Q: A tyrosine sits on a helix of the target, a nuclear transport factor 2 family protein from Rhizobiaceae, with alanines and charged residues nearby. How does a designed nanobody meet that surface?

The target sequence is: MSPITDGIRAAISARHYLMKEAFASGDPDLIANHYYTKDAWVFGDQDQTWKGSDAIRELYAGVVGTYTWTSKSERIVPMGDGAIEYVIGAIHPVDDAEPTSYKIVFGWVKQGDEWLCNTQMFGFGTHF

The starting nanobody is: EVQLVESGGGLVQAGGSLRLSCVASGILLRNKTMAWYRQPPGNERDWVATIFRSETDYADSVKGRFTVSRDNAKNTLYLQMNSLEPEDTATYYCWDLRNRIWGQGTLVTVSS

Computed backbone of the complex, before any changes:
Amino acid sequence: MSPITDGIRAAISARHYLMKEAFASGDPDLIANHYYTKDAWVFGDQDQTWKGSDAIRELYAGVVGTYTWTSKSERIVPMGDGAIEYVIGAIHPVDDAEPTSYKIVFGWVKQGDEWLCNTQMFGFGTHF
Amino acid sequence: EVQLVESGGGLVQAGGSLRLSCVASGILLRNKTMAWYRQPPGNERDWVATIFRSETDYADSVKGRFTVSRDNAKNTLYLQMNSLEPEDTATYYCWDLRNRIWGQGTLVTVSS
Repeated sequence: MSPITDGIRAAISARHYLMKEAFASGDPDLIANHYYTKDAWVFGDQDQTWKGSDAIRELYAGVVGTYTWTSKSERIVPMGDGAIEYVIGAIHPVDDAEPTSYKIVFGWVKQGDEWLCNTQMFGFGTHF
Repeated sequence: EVQLVESGGGLVQAGGSLRLSCVASGILLRNKTMAWYRQPPGNERDWVATIFRSETDYADSVKGRFTVSRDNAKNTLYLQMNSLEPEDTATYYCWDLRNRIWGQGTLVTVSS
């Protein structure tokens, strides 16, 4: 298994910083257009599914500007022109209420010089 | 028009220090994700550092030697480079993640 390079880590990390920026600015279009591929699928608990940019925009419209985002990358596994990433993410209410934490698996694909999320699954949890 | 202009490059001996600046116009850097990249002669562009608000991250090869910072009042991004090595020789670029804008670059040459 090839070691992860600074380039792959930076490309994926740039997306997580873009998520933080979108939450801070209240901008769900930043996420829908620049975090995910146009044909991306996001899966939650039970039968929750968001397919494509419009559904994903709607998913995030409910949280951007109201919460802040933190994430910790636990593992990145390079796979050809893509990668699988394991993340503990959290949304933090602005009123100091307890954050909601997620275990997230991201499927990253390379499109040109950028890496975008094509597939994501999340469930509640604070550790893998 | 959005522009990013790097400066502060030059010739420096190994073990020395330089501070690079990136002045932005046409956008405000506050609350933006900004990064430094470098392109060694004849090679691809490599990531160096990223900053968003107070959060920073660094390539393993520069961690502990380089520090990225921002002065929002001057709309300027900085890269403080210490303990420079010949392998740090490159053209250094600042990068605006959201707008996908590069600066023109500033050359740093580290001699033995």

A: That tyrosine is target Y17, and binder T33, T50 and F52 rest against it. Numbering runs sequentially along each chain, without an antibody scheme. All structures and outcomes here come from computation, with no laboratory measurement behind them.

Q: Binder T33, in CDR1, also hydrogen-bonds to target E21 through both side chain and backbone, while D57, in CDR2, forms a salt bridge with target R9. Does T33→A/D57→L impair binding?

A: No, it improves predicted binding, and both substitutions carry forward. A33 keeps the contact with target Y17 and the backbone bond to E21, while L57 trades the salt bridge for packing against Y17. Binder K32 gains a salt bridge to target E21, and binder R100 loses a hydrogen bond to target H34. More nonpolar surface around the tyrosine may help, but neither substitution can be credited alone.

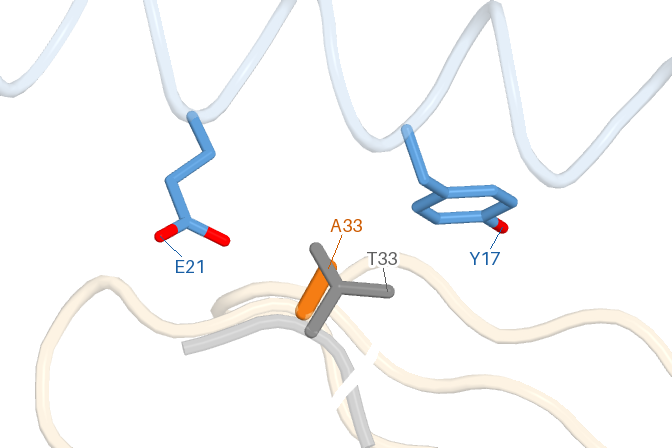
Binder T33→A beside target Y17 and E21, with the old side chain gray, the new one orange and target residues blue. Dashes in these pictures mark polar contacts in a single prediction; a bond that most other predictions lack is treated as absent in the text.

Q: Binder T50, in CDR2, touches target Y17. Does the T50→S variant gain or lose affinity compared with the best design so far?

A: It loses a great deal of predicted affinity and is dropped. No reliable binding arrangement emerges. Serine keeps the hydroxyl but lacks threonine's methyl group, which may be needed to fill space beside the ring.

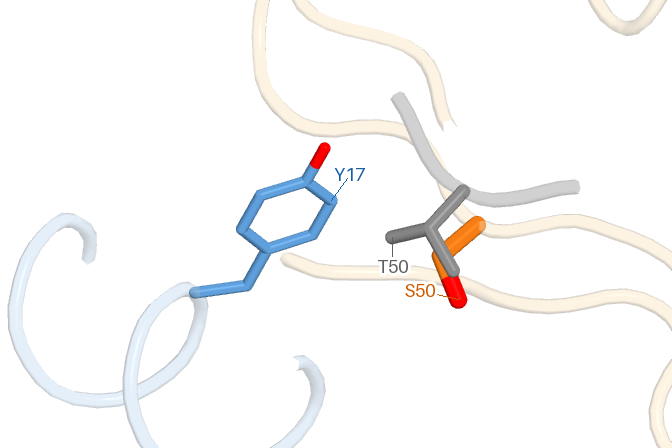
Binder T50→S beside target Y17.

Q: In CDR2, F52 lies against target Y17, K20 and E21, and the backbone of Y58 hydrogen-bonds to target R9. With F52→V/Y58→T, would the complex be more or less stable?

A: Much less stable in the prediction, so neither is kept. The nanobody cannot be placed with confidence. Valine probably covers too little of the surface that phenylalanine spans, though the paired substitution leaves the blame unsettled.

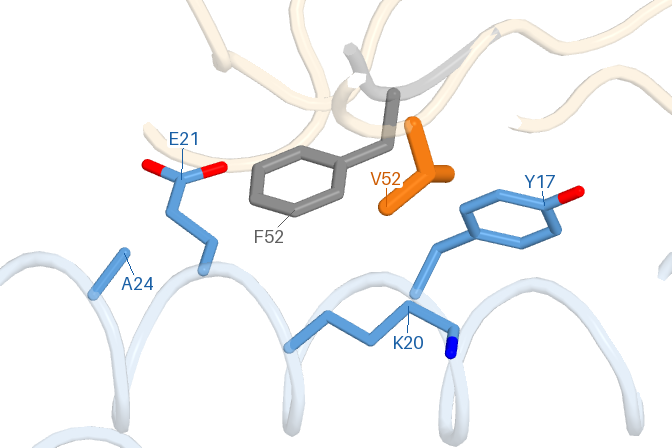
Binder F52→V, laid onto the earlier design's pose, with target Y17, K20, E21 and A24.

Q: Binder E55, also in CDR2, leans on target K20 and forms a salt bridge with it. Does E55→D impair binding?

A: No, modelled binding improves greatly, making this the best design so far. D55 keeps both interactions with target K20 and adds packing and a hydrogen bond to Y17, while binder F52 now reaches target A24. Aspartate is one methylene shorter, which plausibly places the same charge where it can serve both the lysine and the tyrosine.

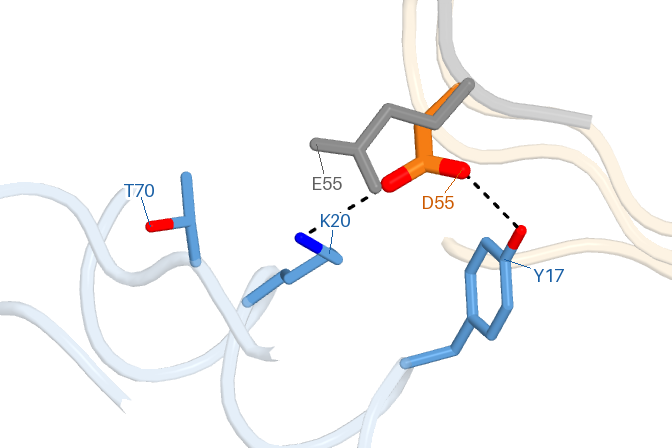
Binder E55→D with target Y17, K20 and T70.

Q: Binder L57 now rests on target Y17. Does the L57→R variant gain or lose affinity?

A: Its computed affinity falls sharply, so leucine stays. There is no trustworthy structure to inspect, but arginine could disturb the nonpolar packing and bring a positive charge near target R9, the original aspartate's partner.

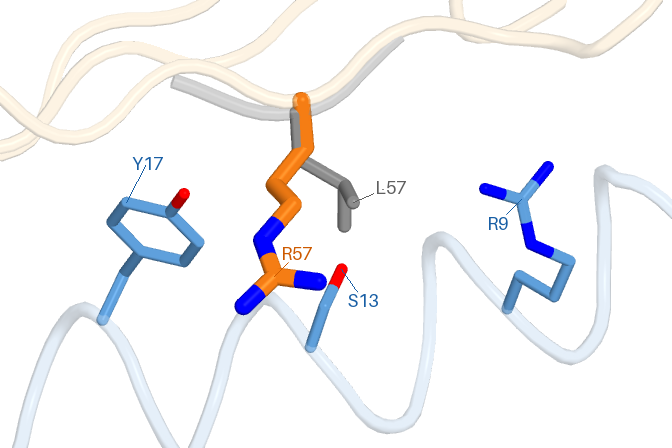
Binder L57→R, superimposed on the earlier design's pose, with target R9, S13 and Y17.

Q: Binder F52 spans target Y17, K20, E21 and A24. If F52→I went in alone, would the complex be more or less stable?

A: It is predicted to be far less stable, and F52 remains. The docking becomes uncertain. Isoleucine is also hydrophobic, so the size and flat shape of the ring probably matter here.

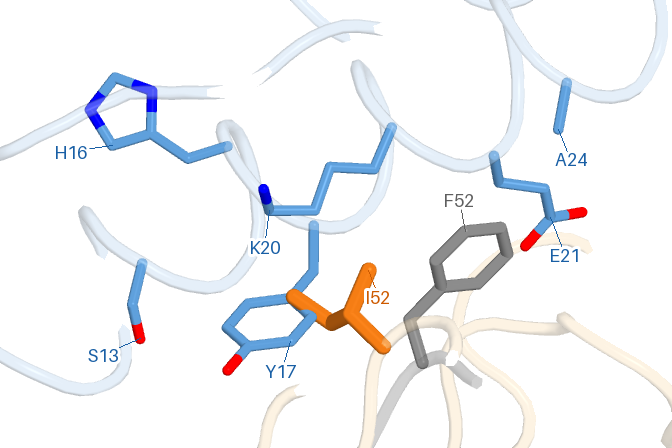
Binder F52→I, laid onto the earlier design's pose, with target S13, H16, Y17, K20, E21 and A24.

Q: In CDR3, L97 contacts target A14 and L18. Does L97→W impair binding?

A: Yes, predicted binding is severely impaired, and the variant is set aside. W97 touches target A10, A11 and A14 but leaves L18. Binder A33 loses its backbone bond to target E21, binder F52 loses contact with target E21 and A24, and binder R100 approaches the like-charged target R15. The bulky indole seems to shift the nanobody out of its fit along the helix.

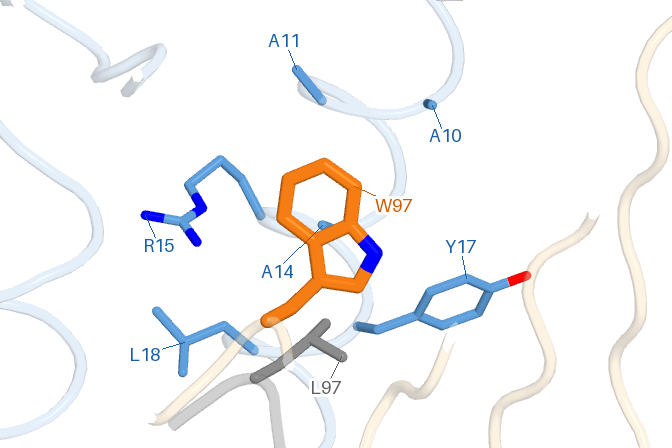
Binder L97→W with target A10, A11, A14, R15, Y17 and L18.

Q: Binder A33 touches target Y17, with its backbone bonded to target E21. Does the A33→Y variant gain or lose affinity against the best design so far?

A: It is expected to lose affinity heavily, so alanine stays. No dependable complex is found. With the binder's backbone this close to the helix, there is probably little room for an aromatic side chain.

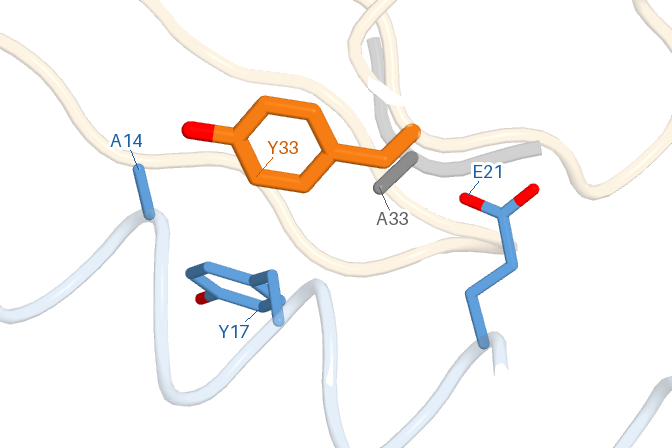
Binder A33→Y with target A14, Y17 and E21.

Q: Nearby in CDR1, N31 only grazes target E21. If N31→K/A33→I went in, again replacing the alanine against target Y17, would the complex be more or less stable?

A: Far less stable, as modelled, and both substitutions are discarded. The binding geometry is unresolved. Isoleucine may crowd a space that accepts alanine or threonine, although the lysine could contribute too.

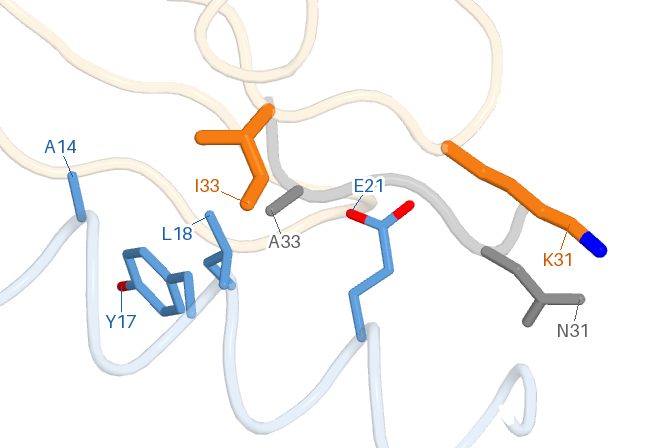
Binder N31→K/A33→I with target A14, Y17, L18 and E21.

Q: Binder N31 makes that marginal contact, while binder K32 has a salt bridge to target E21. Does N31→R/K32→N impair binding?

A: Yes, computed binding is much weaker, and the pair is dropped. R31 only brushes target E21 and S25, and N32 scarcely reaches E21. Binder A33, F52 and D55 also lose their packing against target Y17, A24 and K20, respectively. A positive charge one position earlier apparently cannot replace the salt bridge, though the two effects are not separated.

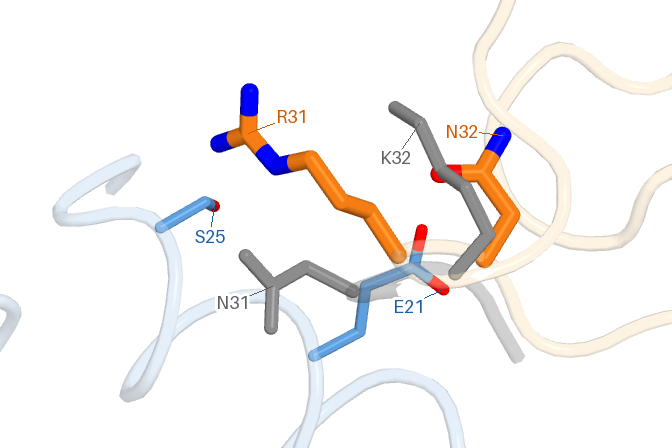
Binder N31→R/K32→N with target E21 and S25.

Q: Binder D55 touches target Y17 and K20, hydrogen-bonding to the first and pairing with the charge of the second. Does the D55→I variant gain or lose affinity?

A: It loses predicted affinity by a wide margin, so D55 is retained. Its placement is too uncertain to read contacts from, but isoleucine's side chain can make neither polar interaction, a likely reason for the loss.

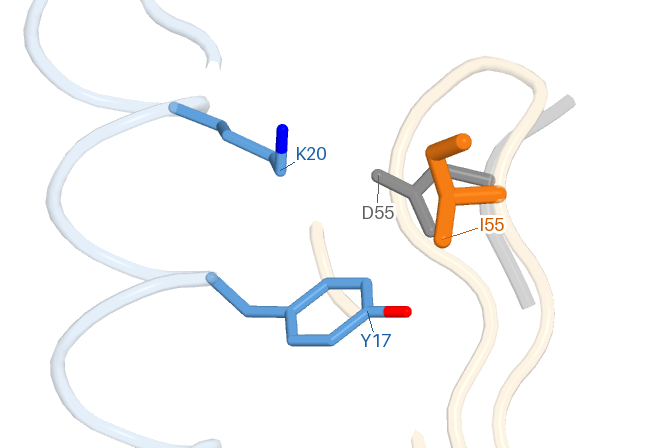
Binder D55→I, superimposed on the earlier design's pose, with target Y17 and K20.

Q: If A33→M went into the binder, where alanine meets target Y17 and E21, would the complex be more or less stable?

A: Much less stable, by prediction, and alanine again stays. No convincing fit appears. Even a flexible, unbranched side chain fares poorly, which suggests that size is the obstacle.

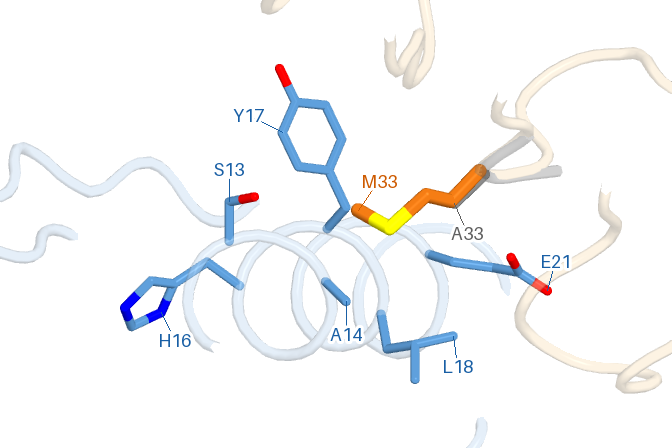
Binder A33→M, laid onto the earlier design's pose, with target S13, A14, H16, Y17, L18 and E21.

Q: Binder A59, in CDR2, sits against target D6. Does A59→Y impair binding?

A: Yes, modelled binding suffers greatly, and the substitution is not kept. The complex has no reliable geometry. A large ring might push this stretch away from the helix, where neighbouring binder D60 engages target D6 and R9.

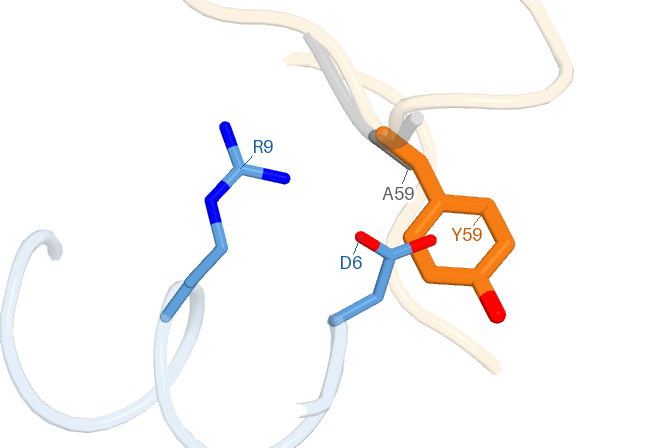
Binder A59→Y, superimposed on the earlier design's pose, with target D6 and R9.

Q: Binder F52 still covers target Y17, K20, E21 and A24. Does the F52→L variant gain or lose affinity?

A: Its expected affinity drops steeply, so phenylalanine stays. As with valine and isoleucine, no clear binding mode emerges. These smaller aliphatic side chains probably cannot reproduce the ring's broad contact with the helix.

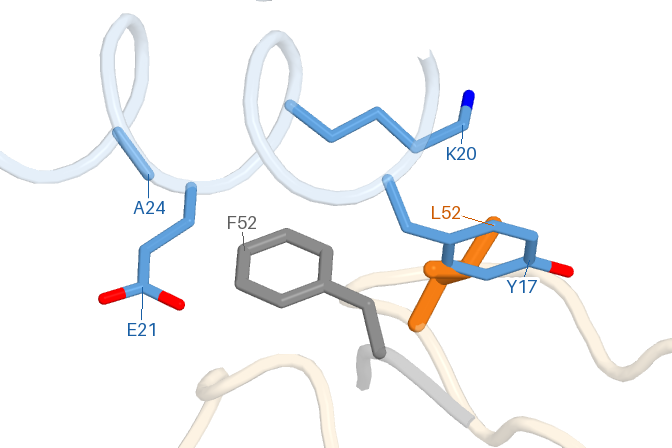
Binder F52→L, laid onto the earlier design's pose, with target Y17, K20, E21 and A24.

Q: Binder Y58 meets target R9 through a backbone hydrogen bond. With Y58→I, would the complex be more or less stable?

A: More stable in the prediction, and this becomes the best design so far. I58 keeps the backbone bond, binder S61 gains a hydrogen bond to target D6, and binder F52 loses contact with target A24. The residue's own contacts do not explain the gain; a small adjustment of the neighbouring backbone is one possibility.

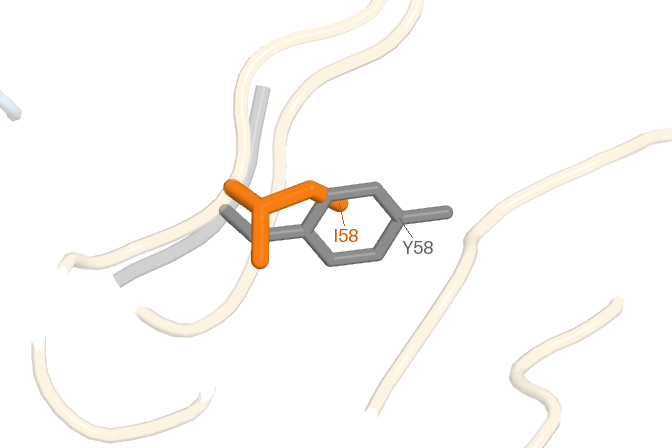
Binder Y58→I, with no target residue close enough to be drawn.

Q: Binder T56, in CDR2, has a backbone hydrogen bond to target Y17. Binder R98, in CDR3, touches target E21 and L30 and forms a salt bridge with D27. Does T56→V/R98→Y impair binding?

A: Yes, predicted binding is far weaker, and neither substitution carries forward. The nanobody's position is left in doubt. Losing a positive charge beside two acidic target residues is a plausible cause, but valine might also unsettle CDR2.

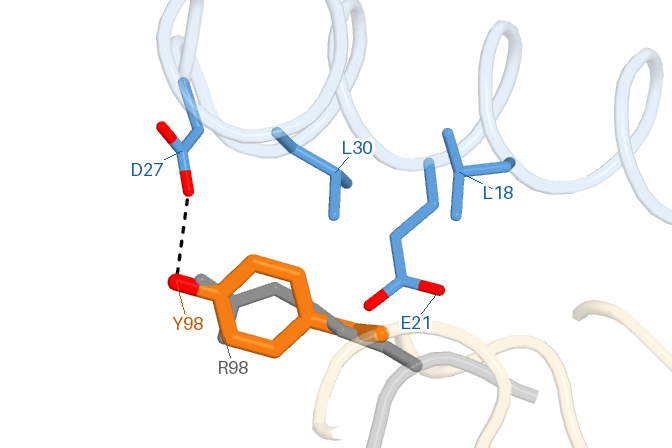
Binder R98→Y with target L18, E21, D27 and L30.

Q: Which design comes out best overall?

A: The one carrying T33→A/E55→D/D57→L/Y58→I. It is predicted to bind far better than the starting nanobody, and its interface is modelled with confidence.

Its sequence is: EVQLVESGGGLVQAGGSLRLSCVASGILLRNKAMAWYRQPPGNERDWVATIFRSDTLIADSVKGRFTVSRDNAKNTLYLQMNSLEPEDTATYYCWDLRNRIWGQGTLVTVSS

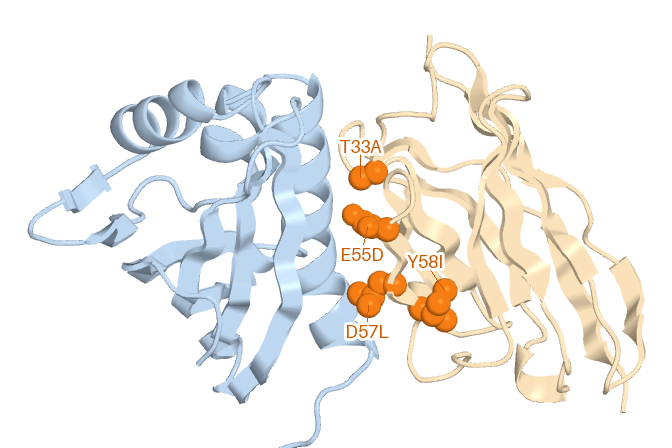
The whole final complex, with the target pale blue, the binder pale orange and side chains that differ from the start as orange spheres.

Q: What does this target want from a binder?

A: The predictions favor a close fit around target Y17: a small residue at binder position 33, threonine at 50, phenylalanine at 52 and nonpolar leucine at 57, with a short acidic side chain at 55 to pair with target K20. Binder L97 suits the hydrophobic patch of target A14 and L18.

Around that core, the favored design matches charges, pairing binder K32, R98, R100 and D60 with target E21, D27, E114 and R9, respectively. Binder framework W47 covers target D6, R9 and A10. Nearby, the binder does best with a small residue at 59 and isoleucine at 58, whose benefit may be indirect.

The predictions argue against adding bulk at binder positions 33, 59 or 97, trimming T50, replacing the ring at 52 with an aliphatic chain, making 55 hydrophobic or making 57 positive. Removing the charges at 32 or 98 also looks risky, though that evidence comes only from paired substitutions.